# Antibody Fv designs against an OsmC-like protein from Bacillales

Target sequence: MAHLKTVWNGSTKGNGTITGDKMDTPIAIPTVSGGSGDGANPTDLLAASAASCYAMTLIALTAARNLPVIGLVMTTEAVNSKDKGLKIIHYPEVSLPESATEEEIKFVERAFNTADMGCHIGNLLKRADAEIKIEGKISLE

Starting Fv, with heavy and light chains each numbered sequentially: VH: EVQLVQSGAEVKKPGESLKISCKASGYSFTSYNIGWVRQMPGKGLEWMGIIYPSESKTRYSPSFQGQVTISADKSISTAYLQWSSLKASDTAMYYCARVDTLSEFSDYWGQGTLVTVSS VL: DIQMTQSPSSLSASVGDRVTITCQASQDVLFFLNWYQQKPGKAPKLLIYDAFFLHTGVPSRFSGSGSGTDFTLTISSLQPEDIATYYCQQTADTDNLTFGQGTKVEIK

All structures and binding outcomes here are predicted from computed models of the interface, not measured.

## Design 1: tryptophan in place of light Phe32

Against the target, the light Trp32 form is predicted to perform far worse than the template, at this point the starting Fv. In CDR-L1, Phe32 packs against target Leu61, Ala64, Arg65 and Phe107. The mutant has no reliable pose, but the larger indole may crowd this helical surface.

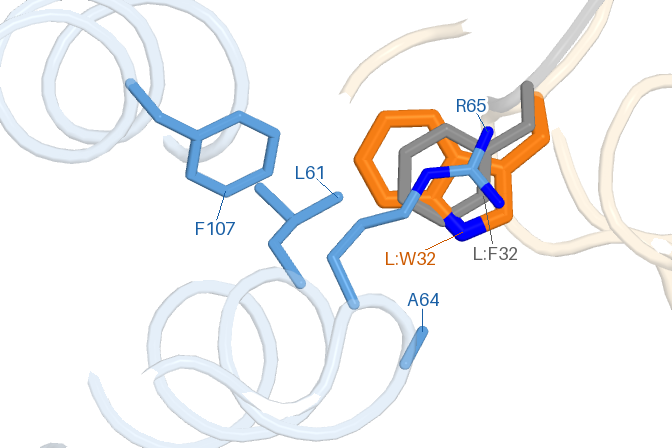
Tryptophan in place of light Phe32 near target Leu61, Ala64, Arg65 and Phe107, with the old side chain gray, the new one orange and target residues blue. Each close-up shows one of several predicted models, with close polar atoms joined by dashes; only those that persist from model to model count as bonds in the text.

## Design 2: leucine in place of light Phe32

The light Leu32 variant behaves in the model as a severely compromised binder. Its placement is uncertain. Leucine is hydrophobic but shorter and branched, so the site probably needs the shape of the flat ring too.

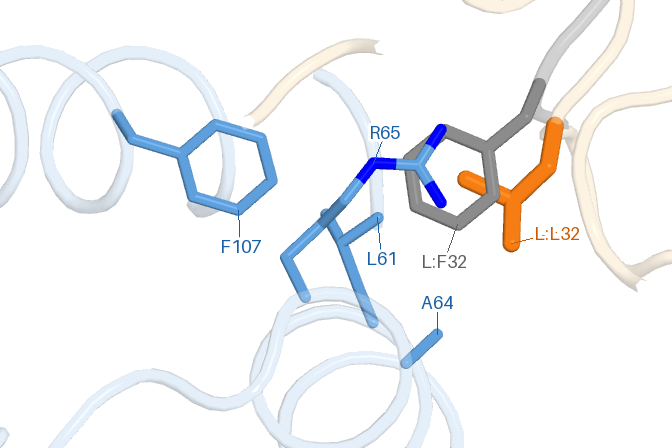
Leucine in place of light Phe32, with target Leu61, Ala64, Arg65 and Phe107.

## Design 3: glutamine in place of light Phe32

With glutamine here, the predicted interaction is undermined, though less severely. Again no dependable pose emerges. A polar amide likely makes a poor partner for target Leu61 and Phe107, although that does not explain why it fares better than leucine.

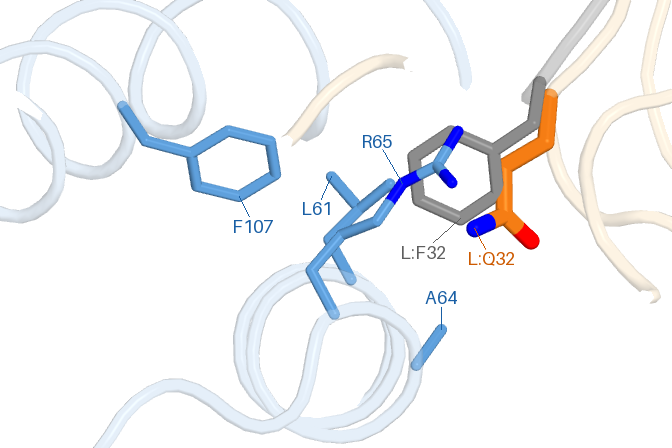
Glutamine in place of light Phe32, with target Leu61, Ala64, Arg65 and Phe107.

## Design 4: glutamate in place of heavy Leu102, tyrosine in place of light Phe31, lysine in place of light Thr94

For these three mutations, the computed verdict is strongly unfavorable. In the template, heavy Leu102 of CDR-H3 packs against target Glu103, Glu104 and Phe107, and hydrogen-bonds through its backbone to Arg65. Light Phe31 covers target Thr57, Leu61, Thr114 and Gly118, while light Thr94 of CDR-L3 grazes Arg65.

The variant cannot be placed with confidence. Both new charges may face like charges on the target, but no single mutation can be blamed.

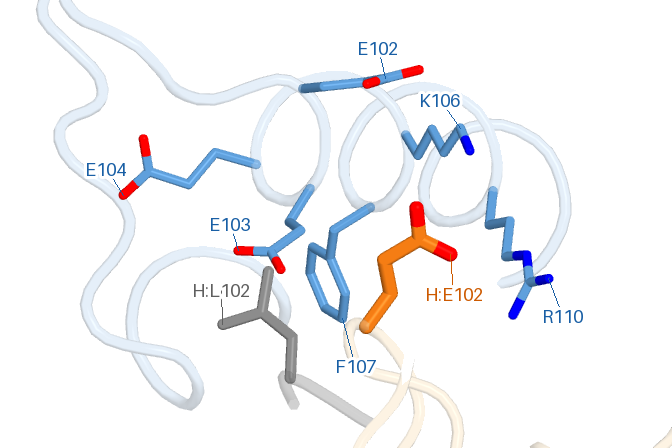
Glutamate in place of heavy Leu102, with target Glu103, Glu104, Phe107 and Arg110.

## Design 5: glutamate in place of heavy Asp100

The heavy Glu100 form is predicted to perform far better than the template. Asp100, in CDR-H3, makes no lasting contact, whereas glutamate forms a salt bridge with target Arg110. One extra methylene apparently brings the same charge within reach. This design becomes the template.

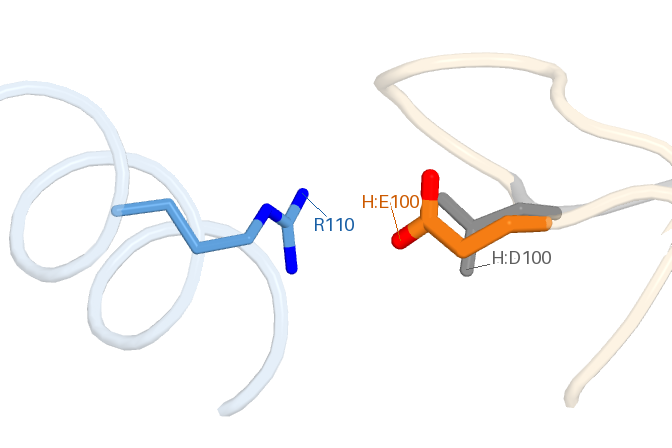
Glutamate in place of heavy Asp100, with target Arg110.

## Design 6: glutamate in place of heavy Thr101, glycine in place of heavy Leu102, serine in place of light Phe52

This variant is modeled as a badly compromised binder, with no trustworthy pose. Heavy Thr101 only brushes target Glu103, which a glutamate could repel. Glycine removes the heavy Leu102 side chain, and serine removes the CDR-L2 ring that rests on target Met117 and Gly118. Any of these could contribute.

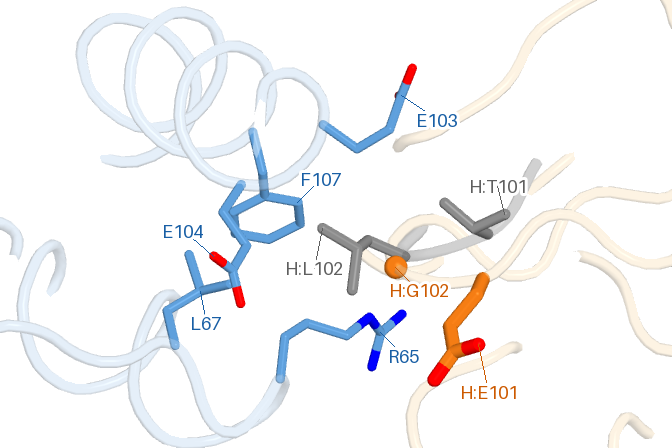
Glycine in place of heavy Leu102 and glutamate in place of heavy Thr101, with target Arg65, Glu103, Glu104 and Phe107.

## Design 7: aspartate in place of heavy Glu100, tyrosine in place of light Phe53, proline in place of light Thr94

Together, these mutations undermine the predicted interaction. Aspartate gives up the salt bridge to target Arg110, and proline loses the packing of light Thr94 on Arg65. In CDR-L2, Phe53 lies against target Asn113, Thr114 and Met117; tyrosine instead hydrogen-bonds to the first two and packs on Arg110.

Heavy Ser103 gains a backbone hydrogen bond to target Arg65, but light Phe32 loses Phe107 and light Phe52 loses Gly118. Undoing the Design 5 mutation plausibly accounts for much of the decline, leaving tyrosine's own effect unclear.

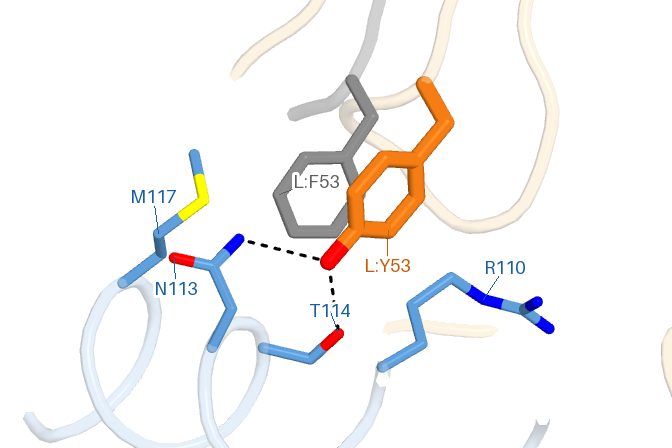
Tyrosine in place of light Phe53, with target Arg110, Asn113, Thr114 and Met117.

## Design 8: glycine in place of heavy Glu100, asparagine in place of heavy Leu102, leucine in place of light Phe53

The computed verdict on this combination is unfavorable. Glycine forfeits the salt bridge, and heavy Ser103 loses its hydrogen bond to target Arg110. Asparagine touches target Glu103 and Phe107 and bonds to the Glu103 backbone, but lets go of Arg65 and Glu104. Light Leu53 only skims the surface phenylalanine covered. New contacts from light Asp50 to target Arg110 and Thr114 apparently cannot compensate.

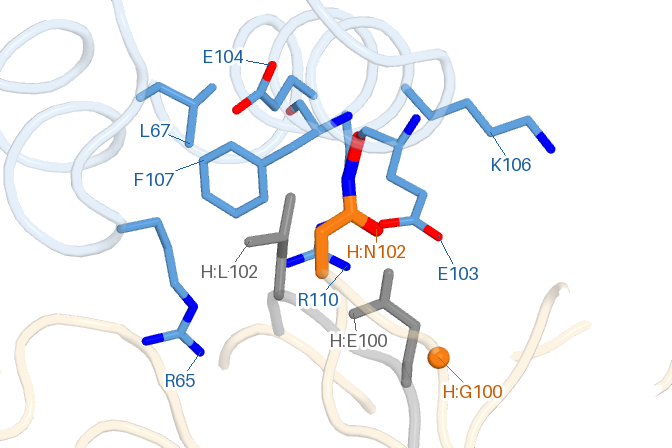
Asparagine in place of heavy Leu102 and glycine in place of heavy Glu100, with target Arg65, Glu103, Phe107 and Arg110.

## Design 9: isoleucine in place of heavy Thr101

The heavy Ile101 form is expected to perform better than the template. Isoleucine packs against target Glu103, which threonine hardly reaches. Heavy Glu100 also adds a salt bridge to target Lys106, and both it and heavy Phe105 now pack on Arg110. The larger nonpolar side chain may help seat the whole CDR-H3 loop. Ile101 joins the template.

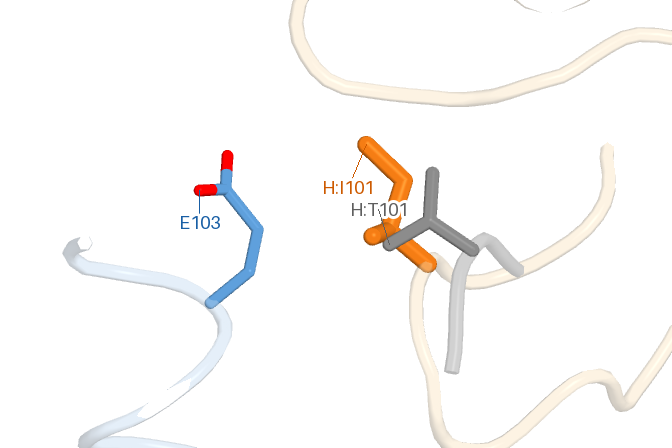
Isoleucine in place of heavy Thr101, with target Glu103.

## Design 10: aspartate in place of light Leu30

The light Asp30 variant is predicted to be a severely compromised binder and has no settled pose. Leu30, in CDR-L1, packs against target Ala60 and Leu61. Neither can pair with a carboxylate, so burying one here is probably costly.

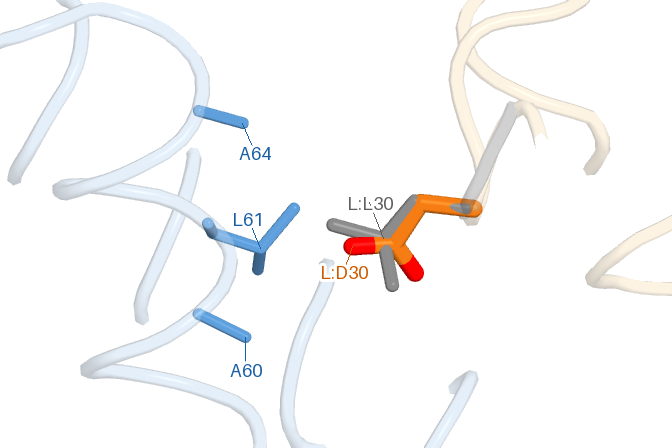
Aspartate in place of light Leu30, laid onto the template's pose, with target Ala60, Leu61 and Ala64.

## Design 11: arginine in place of heavy Leu102, tyrosine in place of heavy Phe105, glycine in place of light Thr91

With these mutations, the modeled interaction is greatly undermined. Arginine keeps leucine's contacts and adds others, including salt bridges to target Glu103 and Glu104. However, heavy Tyr105 leaves target Arg110, and heavy Glu100 loses its Lys106 bridge and its packing on Arg110. In CDR-L3, light Thr91 bonds to target Arg65 through both side chain and backbone, and glycine keeps only the backbone bond. The losses seem to outweigh the new charge pairs, though arginine's own effect is not isolated.

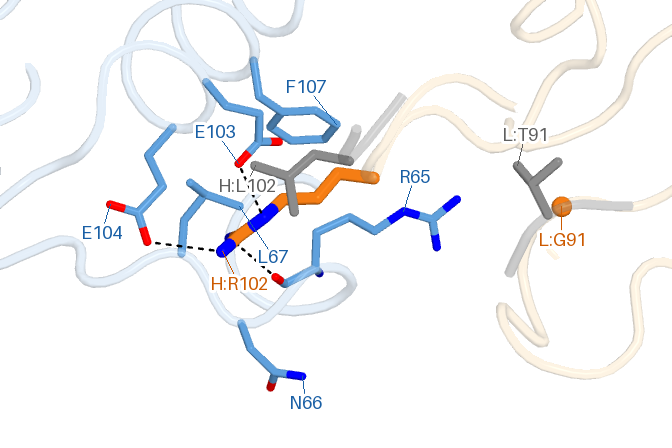
Arginine in place of heavy Leu102 and glycine in place of light Thr91, with target Arg65, Glu103, Glu104 and Phe107.

## Design 12: lysine in place of light Phe32

For light Lys32, the predicted verdict is strongly unfavorable, and the pose is unresolved. Lysine would trade the ring's packing for a positive charge near target Arg65. Larger, smaller, polar and charged replacements all fall short, suggesting a close fit for phenylalanine.

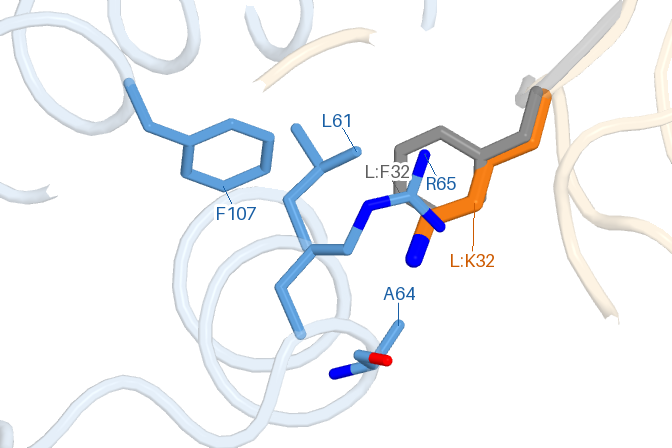
Lysine in place of light Phe32, laid onto the template's pose, with target Leu61, Ala64, Arg65 and Phe107.

## Design 13: leucine in place of light Phe52

The light Leu52 form is computed to perform far worse than the template, and no reliable pose is found. Phe52 lies over target Met117 and Gly118. Glycine leaves the helix backbone exposed, which a flat ring probably covers better than a branched chain.

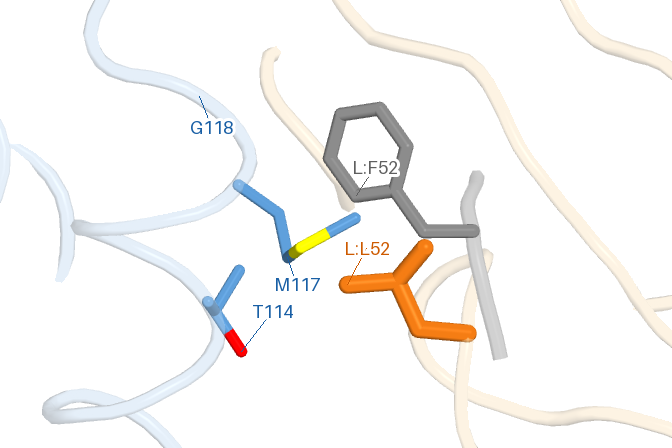
Leucine in place of light Phe52, with target Thr114, Met117 and Gly118.

## Design 14: glutamine in place of light His55, valine in place of light Thr91, tyrosine in place of light Ala92

This variant behaves in the model as an improved binder. Where light Ala92 grazes target Arg65, tyrosine makes a backbone hydrogen bond to it and packs on Ala64. Valine loses threonine's side-chain bond to Arg65 but keeps the backbone one. Position 55, in CDR-L2, has no stable contact before or after.

Heavy Leu102 gains packing on target Arg65, while light Leu30 slips off Leu61. Tyrosine is a plausible contributor, but it is not tested alone. All three mutations enter the template.

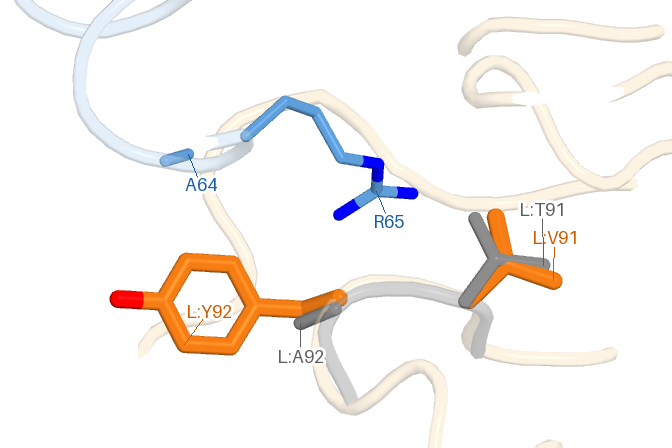
Valine in place of light Thr91 and tyrosine in place of light Ala92, with target Ala64 and Arg65.

## Design 15: serine in place of heavy Leu102

Serine here sharply undermines the predicted interaction. It touches target Lys106 and Phe107 but loses Arg65, Glu103 and Glu104. Heavy Glu100 loses its bridge to target Lys106, and heavy Glu104 comes close to the like-charged target Glu103. This lone mutation suggests that leucine both fills space and positions the loop's charges.

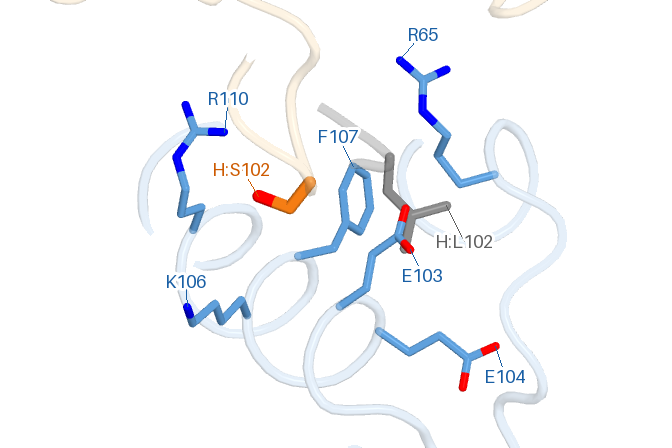
Serine in place of heavy Leu102, with target Arg65, Glu103, Glu104, Lys106 and Phe107.

## Design 16: threonine in place of light Val91

For this reversion, the computed verdict is neutral. Both residues hydrogen-bond to target Arg65 through the backbone alone, so either small branched side chain seems to serve. The gain in Design 14 therefore probably comes from the other two mutations. The template keeps valine.

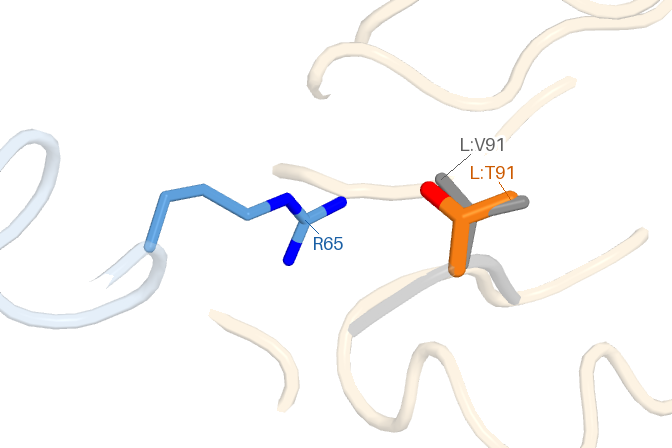
Threonine in place of light Val91, with target Arg65.

## The resulting Fv and what the predictions favor

Design 14 is the best overall, carrying heavy Glu100 and Ile101 with light Gln55, Val91 and Tyr92. Its interface is modeled with confidence, and it is predicted to bind far better than the starting Fv.

Final sequence: VH: EVQLVQSGAEVKKPGESLKISCKASGYSFTSYNIGWVRQMPGKGLEWMGIIYPSESKTRYSPSFQGQVTISADKSISTAYLQWSSLKASDTAMYYCARVEILSEFSDYWGQGTLVTVSS VL: DIQMTQSPSSLSASVGDRVTITCQASQDVLFFLNWYQQKPGKAPKLLIYDAFFLQTGVPSRFSGSGSGTDFTLTISSLQPEDIATYYCQQVYDTDNLTFGQGTKVEIK

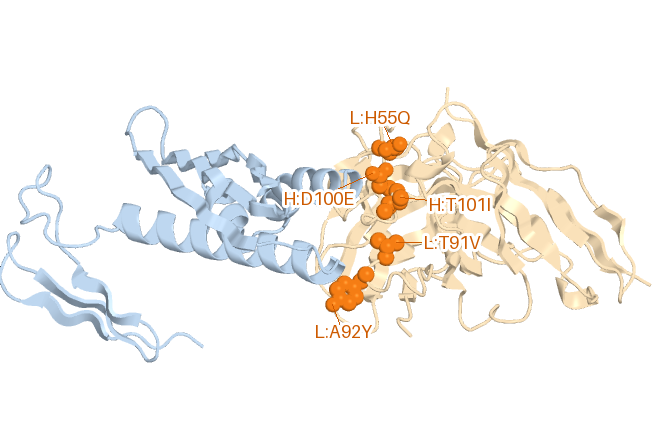
The final complex, with the target pale blue, the binder pale orange and side chains that differ from the start as orange spheres.

The predictions favor nonpolar light-chain side chains against the target's helices. Phenylalanine is preferred at light 32, beside target Leu61 and Phe107, and at light 52, over Met117 and Gly118, with leucine at light 30 against Ala60. Light Phe31 and Phe53 extend this surface, though neither is mutated alone. Target Arg65 takes backbone hydrogen bonds from heavy 102 and light 91 and 92; valine or threonine suits light 91, and tyrosine at light 92 adds packing on Ala64.

On the heavy chain, the models favor glutamate at 100, long enough to reach target Arg110 and Lys106, isoleucine at 101 against Glu103, and leucine at 102 against Phe107. Heavy Ser103 and Phe105 also engage Arg110. The changes to avoid are charges at light 30 or 32, replacing the rings at light 32 or 52, shortening heavy Glu100, and a small polar residue at heavy 102.